Changing a nanobody against a DUF2294 family protein

Our target was a DUF2294 family protein from Thermoleophilia, possibly a single domain of it: MTRELERIQGGELLAAISNAMVRLRKEHAGKGPTEAKTYWAGDDMLIVLMGGGYTAAEETLYQEGRGDTVRHSRQAFQDVLEGRMREIIGDMTRREVVAFMSASHQSPDLALEVFVLAPTESDSPTTARDQTSPEG

Our starting binder was this nanobody, numbered sequentially along its chain: QVQLVESGGGLVQAGGSLRLSCGASGTDFKILGAGWYRQASGKQRELVASIGYDGATKYADSVKGRFTISRDNAKNTVYLQMNSLKPEDTAVYYCKALLVNDDTIDFYWGQGTQVTVSS

Every structure and binding effect that follows came from computation, and none was measured.

We began in the binder's CDR3, with tyrosine in place of Asn101, lysine in place of Thr104 and methionine in place of Ile105. Asn101 had made a backbone hydrogen bond to target Arg23, which Thr104 grazed, while Ile105 lay against target Ala20, Arg23, Leu24 and Ile88. With these changes, the binder was predicted to hold the target less firmly. It shifted, and positions 101, 102 and 105 all lost their hold on Arg23, a likely reason for the decline.

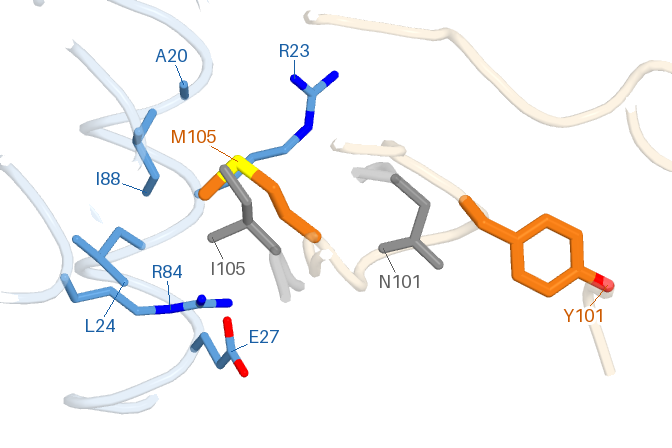
Methionine in place of Ile105 and tyrosine in place of Asn101 near target Arg23 and Ile88, with old side chains gray, new ones orange and target residues blue. Throughout, dashed lines are the polar contacts of just the one model drawn; a bond that most other predictions lack is treated as absent in the text.

Returning to the starting design, we had phenylalanine in place of Ala56, glycine in place of Thr57 and serine in place of Asn101. In CDR2, Ala56 had rested on target Arg94, while Thr57 had no steady partner. The predicted outcome was a steep decline in binding. No reliable complex emerged, leaving the cause unclear.

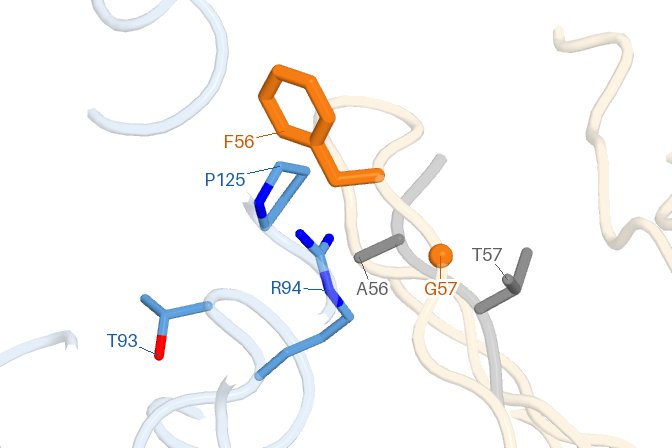
Phenylalanine in place of Ala56 and glycine in place of Thr57, near target Thr93 and Arg94.

Next came histidine in place of Ala34, a CDR1 residue that only brushed target Asp91. Carrying it, the binder was severely impaired in predicted binding. Its placement became uncertain, perhaps because a rigid ring fitted poorly among the neighboring binder residues.

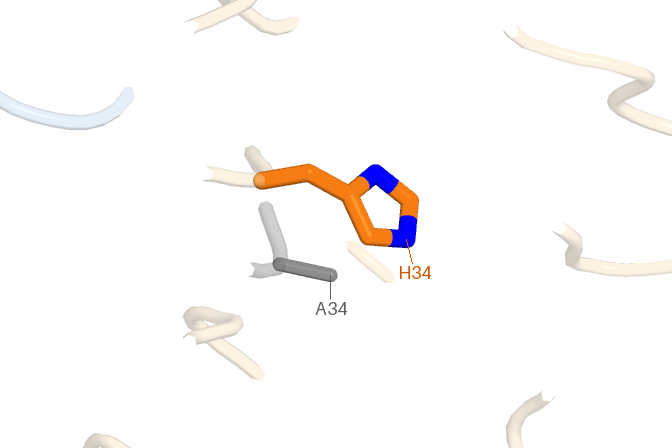
Histidine in place of Ala34, with no target residue close enough to be drawn.

Round four brought isoleucine in place of Val100, glutamate in place of Asp102 and asparagine in place of Asp106. Val100 had leaned on target Arg23, Asp102 had bonded to it through the backbone, and Asp106 had grazed target Arg84. The set was a predicted gain for binding, giving a new best design so far. The contacts stayed much the same and did not explain why.

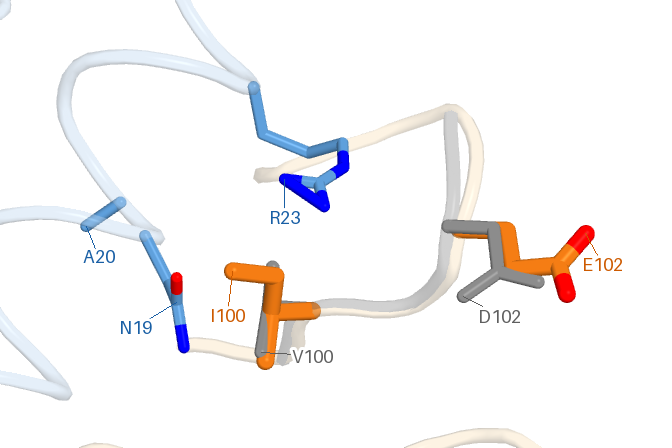
Isoleucine in place of Val100 and glutamate in place of Asp102, beside target Asn19, Ala20 and Arg23.

On that design, CDR2 received valine in place of Ile51, alanine in place of Gly52 and valine in place of Tyr53. The first two had skimmed the target around Asp91, whereas Tyr53 covered target Glu12, Leu13, Ala16 and Met92 and bonded backbone to backbone with Met92. For predicted binding, this was very harmful, and no dependable pose remained. Losing the broad aromatic ring was one plausible cause.

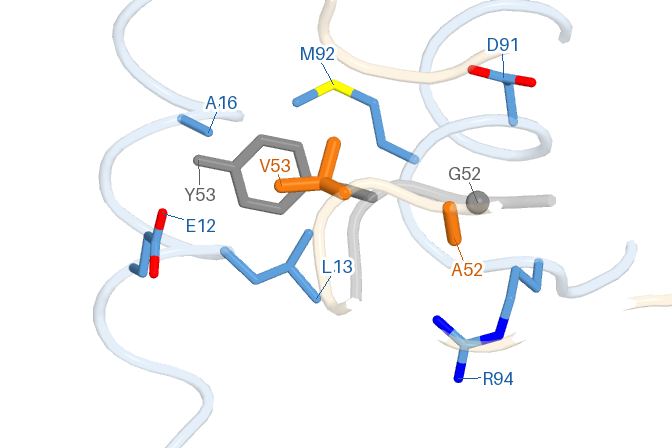
Valine in place of Tyr53 and alanine in place of Gly52, near target Leu13, Ala16 and Met92.

Then came tyrosine in place of Ile105, whose side chain nestled among target Ala20, Arg23, Leu24 and Ile88 while its backbone bonded to target Glu27 and Arg84. The binder was now predicted to hold on far less firmly, with no clear docking position. A long ring with a polar tip probably overfilled this largely greasy site.

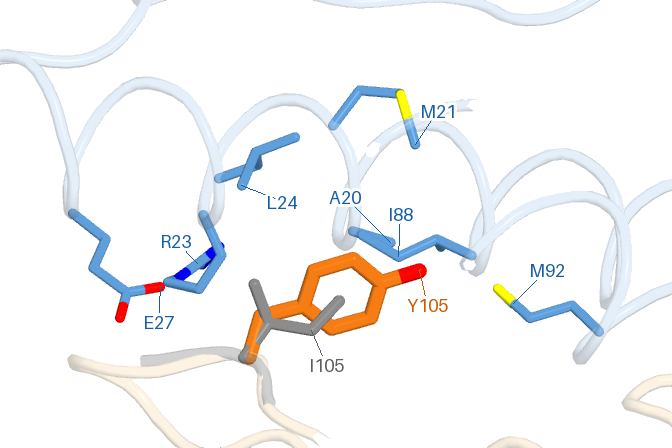
Tyrosine in place of Ile105, overlaid on the earlier pose near target Ala20, Leu24 and Ile88.

Round seven made a change in CDR1: phenylalanine in place of Leu32, which sat against target Met92. The computed outcome was a sharp decline, and the complex could not be placed with confidence. Both side chains are hydrophobic, so shape or size probably mattered here.

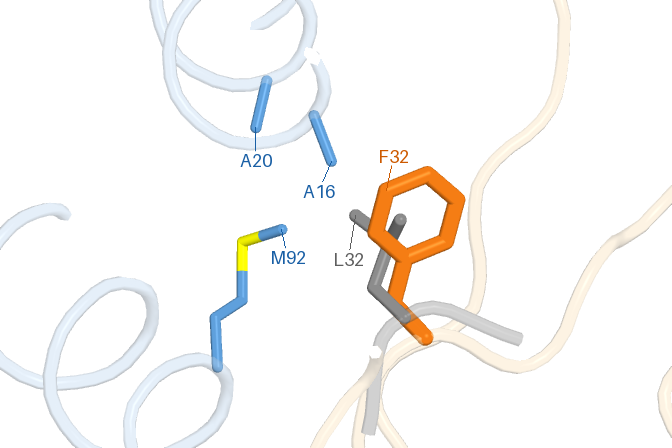
Phenylalanine in place of Leu32, beside target Ala16, Ala20 and Met92.

The next variant had arginine in place of Ser50, proline in place of Ile100 and serine in place of Asp103. Ser50 had hydrogen-bonded to target Arg94, Ile100 had touched target Arg23, and Asp103 had formed a salt bridge with target Lys26. Carrying these, the binder was greatly impaired in modelled binding and lacked a reliable pose. Crowding and charge repulsion at Arg94, a distorted CDR3 or the missing salt bridge could each have contributed.

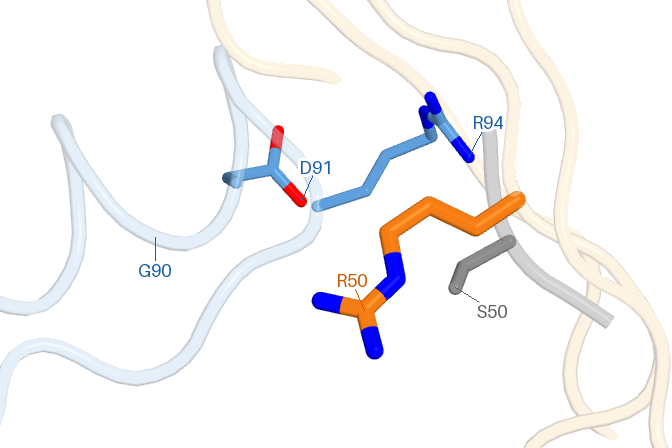
Arginine in place of Ser50, near target Asp91 and Arg94.

Round nine combined tryptophan in place of Leu32, threonine in place of Ala56 and arginine in place of Thr104. The old residues had met target Met92, Arg94 and, lightly, Arg23 and Glu27, respectively. This was a large predicted loss for binding, with no trustworthy complex. It echoed phenylalanine at position 32, though tryptophan was not tested alone.

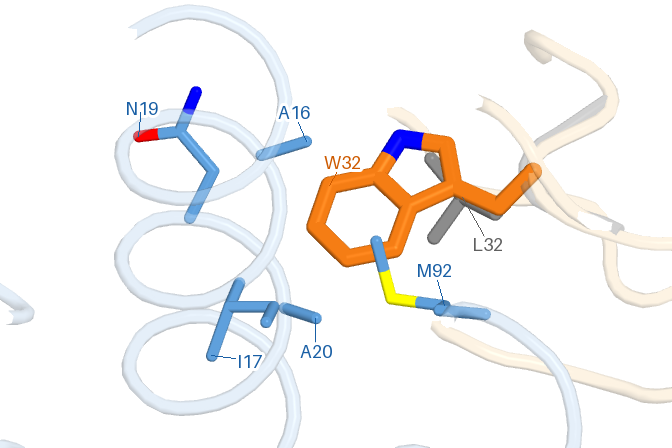
Tryptophan in place of Leu32, overlaid on the earlier pose near target Ala16, Ala20 and Met92.

We then had serine in place of Phe107, a CDR3 residue lying across target Glu87 and Asp91. For binding, the change was predicted to be beneficial, and it joined the best design so far. Serine only grazed Asp91, while binder Lys58 regained contact with target Arg94. An oily ring had probably been a poor neighbor for carboxylates, which prefer water or polar partners.

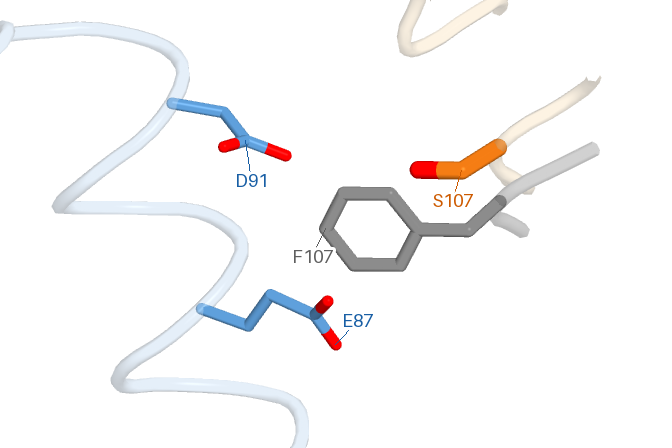
Serine in place of Phe107, beside target Glu87 and Asp91.

From there came arginine in place of Asp54, leucine in place of Ile105 and asparagine in place of Ser107. Asp54 had touched target Leu13, Ile105 had occupied its hydrophobic site, and Ser107 had brushed target Asp91. With these, the binder held the target less firmly in the prediction. Arg54 reached the backbone of target Gln9 and Asn107 made only light contact, but Leu105 no longer pressed on target Arg23 or Leu24. That thinner packing may have outweighed the new bond.

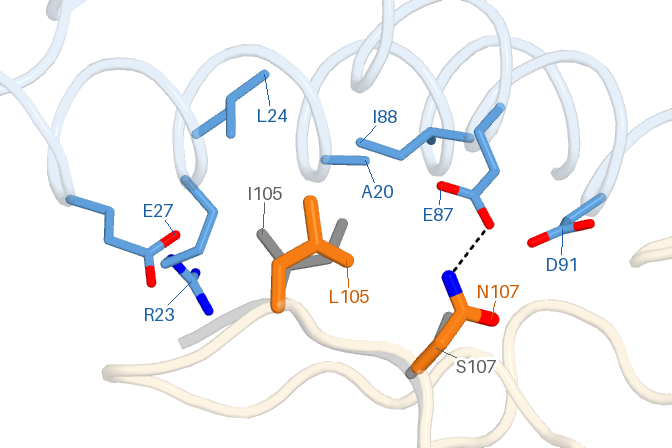
Leucine in place of Ile105 and asparagine in place of Ser107, near target Leu24, Ile88 and Asp91.

Round twelve changed CDR3 again, with tryptophan in place of Leu98, which rested on target Ile88 and Asp91. The predicted outcome was a major decline, leaving no convincing pose. The double ring was probably too bulky to lie against this helix.

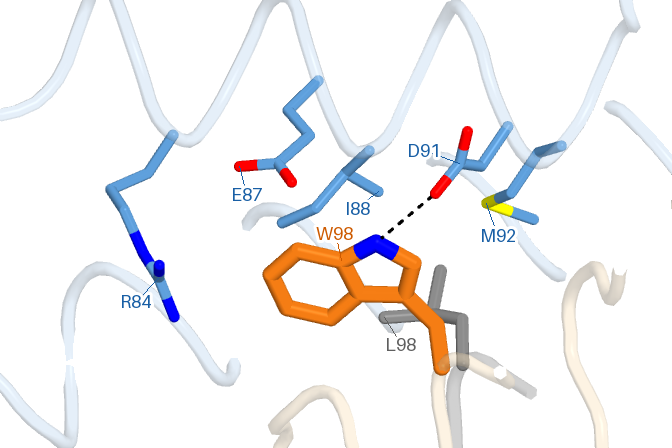
Tryptophan in place of Leu98, near target Ile88, Asp91 and Met92.

Next were aspartate in place of Ser50, glutamate in place of Thr104 and aspartate in place of Ile105. Ser50 had bonded to target Arg94, Thr104 had skimmed target Arg23 and Glu27, and Ile105 had sat against target Leu24 and Ile88. Carrying these acids, the binder was badly impaired in predicted binding, and its position was unresolved. Burying a charge at position 105 would be costly, although the other changes may have shared the blame.

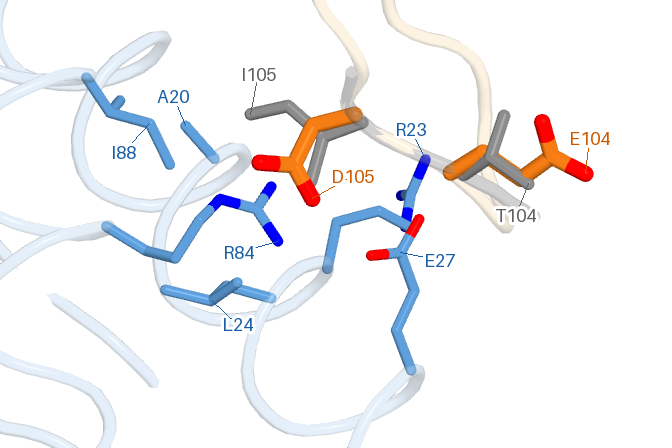
Aspartate in place of Ile105 and glutamate in place of Thr104, overlaid on the earlier pose near target Leu24, Glu27 and Ile88.

Round fourteen brought glutamine in place of Ala34, glycine in place of Ser50 and valine in place of Ile105. Ala34 by then had no steady partner, while Ser50 and Ile105 held those same contacts. The combination was a predicted gain for binding and became the best design so far. The binder shifted, with Gln34 making a backbone hydrogen bond to target Arg94, which Gly50 only brushed and Ala56 no longer rested on. Val105 kept isoleucine's packing partners. Binder Lys96 gained a salt bridge to target Asp91, Leu98 reached target Met92, and Thr104 settled on target Glu27. The smaller side chains may have allowed a closer seating, but no change could be credited alone.

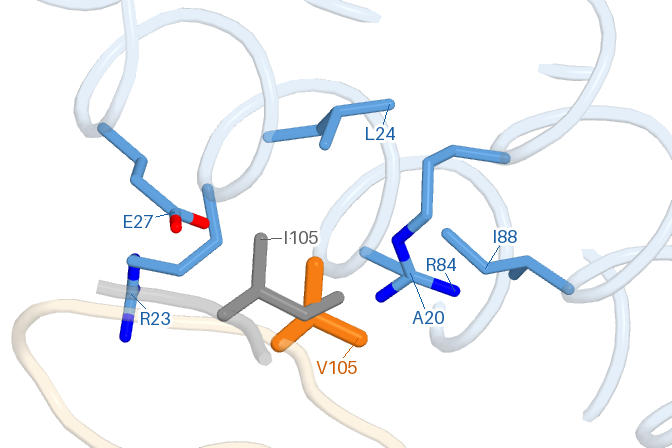
Valine in place of Ile105, among target Ala20, Arg23, Leu24 and Ile88.

On this new background we had phenylalanine in place of Leu32, glutamine in place of Asp54 and tyrosine in place of Leu98. Both leucines had touched target Met92, and Asp54 had grazed target Leu13. For computed binding, this was very harmful, with no reliable arrangement found. As before, rings seemed ill suited to the leucines' sites.

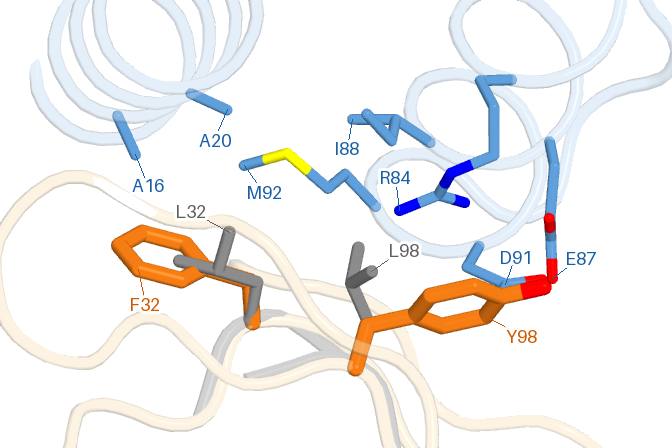
Tyrosine in place of Leu98 and phenylalanine in place of Leu32, overlaid on the earlier pose near target Ile88 and Met92.

Then CDR2 took leucine in place of Gly50, serine in place of Gly55 and alanine in place of Thr57. Gly50 and Thr57 had lightly touched target Arg94, and Gly55 had no steady partner. With these changes, the binder was predicted to hold the target much less firmly. Leu50 pressed on target Asp91 and Arg94, and binder Asp54 and Ala56 gained bonds to Arg94, but Gln34 lost its own. Leucine may have crowded that arginine into a less favorable position, despite the added contacts.

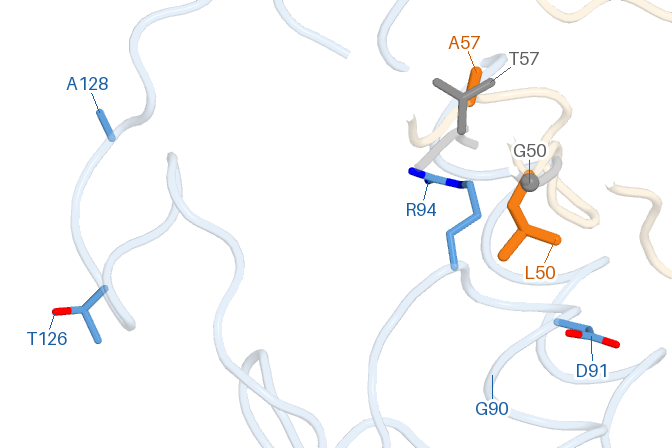
Leucine in place of Gly50 and alanine in place of Thr57, near target Asp91 and Arg94.

Round seventeen made these changes: asparagine in place of Asp54, alanine in place of Ile100 and glycine in place of Glu102. Asp54 had brushed target Leu13, Ile100 had covered target Asn19, Ala20 and Arg23, and the backbone of Glu102 had bonded to target Arg23 and Lys26. The predicted outcome was a steep decline, without a credible pose. Less packing and a floppier CDR3 were plausible causes.

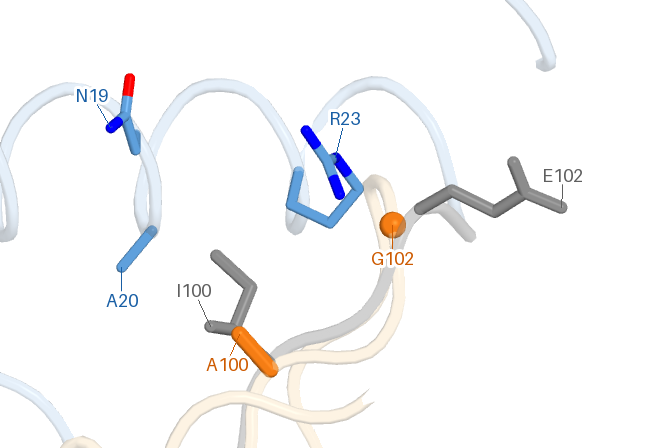
Alanine in place of Ile100 and glycine in place of Glu102, overlaid on the earlier pose beside target Asn19, Ala20 and Arg23.

Another variant had glutamine in place of Leu32, asparagine in place of Leu98 and glycine in place of Asp103. The leucines had shared target Met92, while Asp103 now only skimmed target Arg23, Lys26 and Glu27. Carrying these, the binder was severely impaired in predicted binding and could not be reliably positioned. Polar amides were probably poor substitutes on a hydrophobic surface.

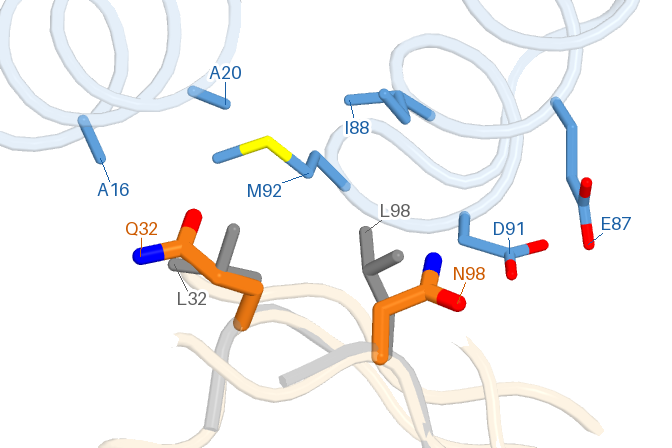
Asparagine in place of Leu98 and glutamine in place of Leu32, overlaid on the earlier pose near target Ile88 and Met92.

The best design overall came from round fourteen and retained the changes of rounds four and ten. It had a confidently modelled interface and was predicted to bind far better than the start: QVQLVESGGGLVQAGGSLRLSCGASGTDFKILGQGWYRQASGKQRELVAGIGYDGATKYADSVKGRFTISRDNAKNTVYLQMNSLKPEDTAVYYCKALLINEDTVNSYWGQGTQVTVSS

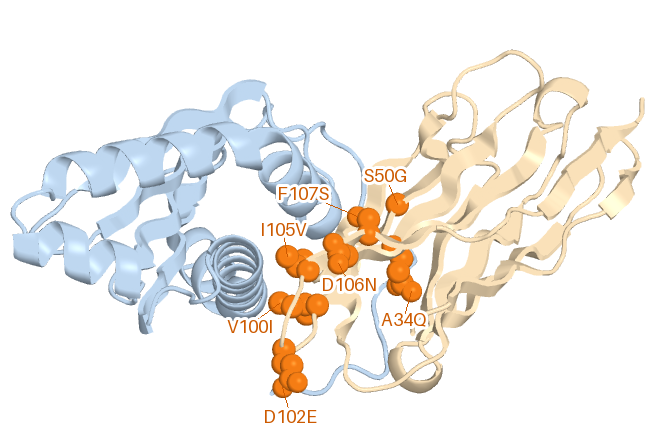
The whole final complex, with the target pale blue, the binder pale orange and the side chains that differ from the start as orange spheres.

So what did this target want? The predictions favored closely fitting aliphatic side chains on its hydrophobic helical surface: binder Leu32 and Leu98 around target Met92, Ile100 against target Ala20 and Arg23, and valine or isoleucine at 105 against target Leu24 and Ile88. Binder Tyr53 supplied an aromatic cover for target Leu13, Ala16 and Met92, though it was never changed alone.

Around that core, they favored polar partners. The CDR3 backbone bonded to target Arg23, Lys26 and Arg84, binder Lys96 paired with target Glu87 and Asp91, and a small Ser107 bonded to Glu87 in the final model. Framework Lys64 added a salt bridge to target Glu121. Near target Arg94, the preferred design had glycine at 50 together with glutamine at 34.

The clearest things to avoid, each predicted from a lone change, were rings: phenylalanine at 32 or 107, histidine at 34, tryptophan at 98 and tyrosine at 105. More tentatively, since they came in combinations, the predictions also disfavored polar replacements in the hydrophobic core and anything larger than serine at 50.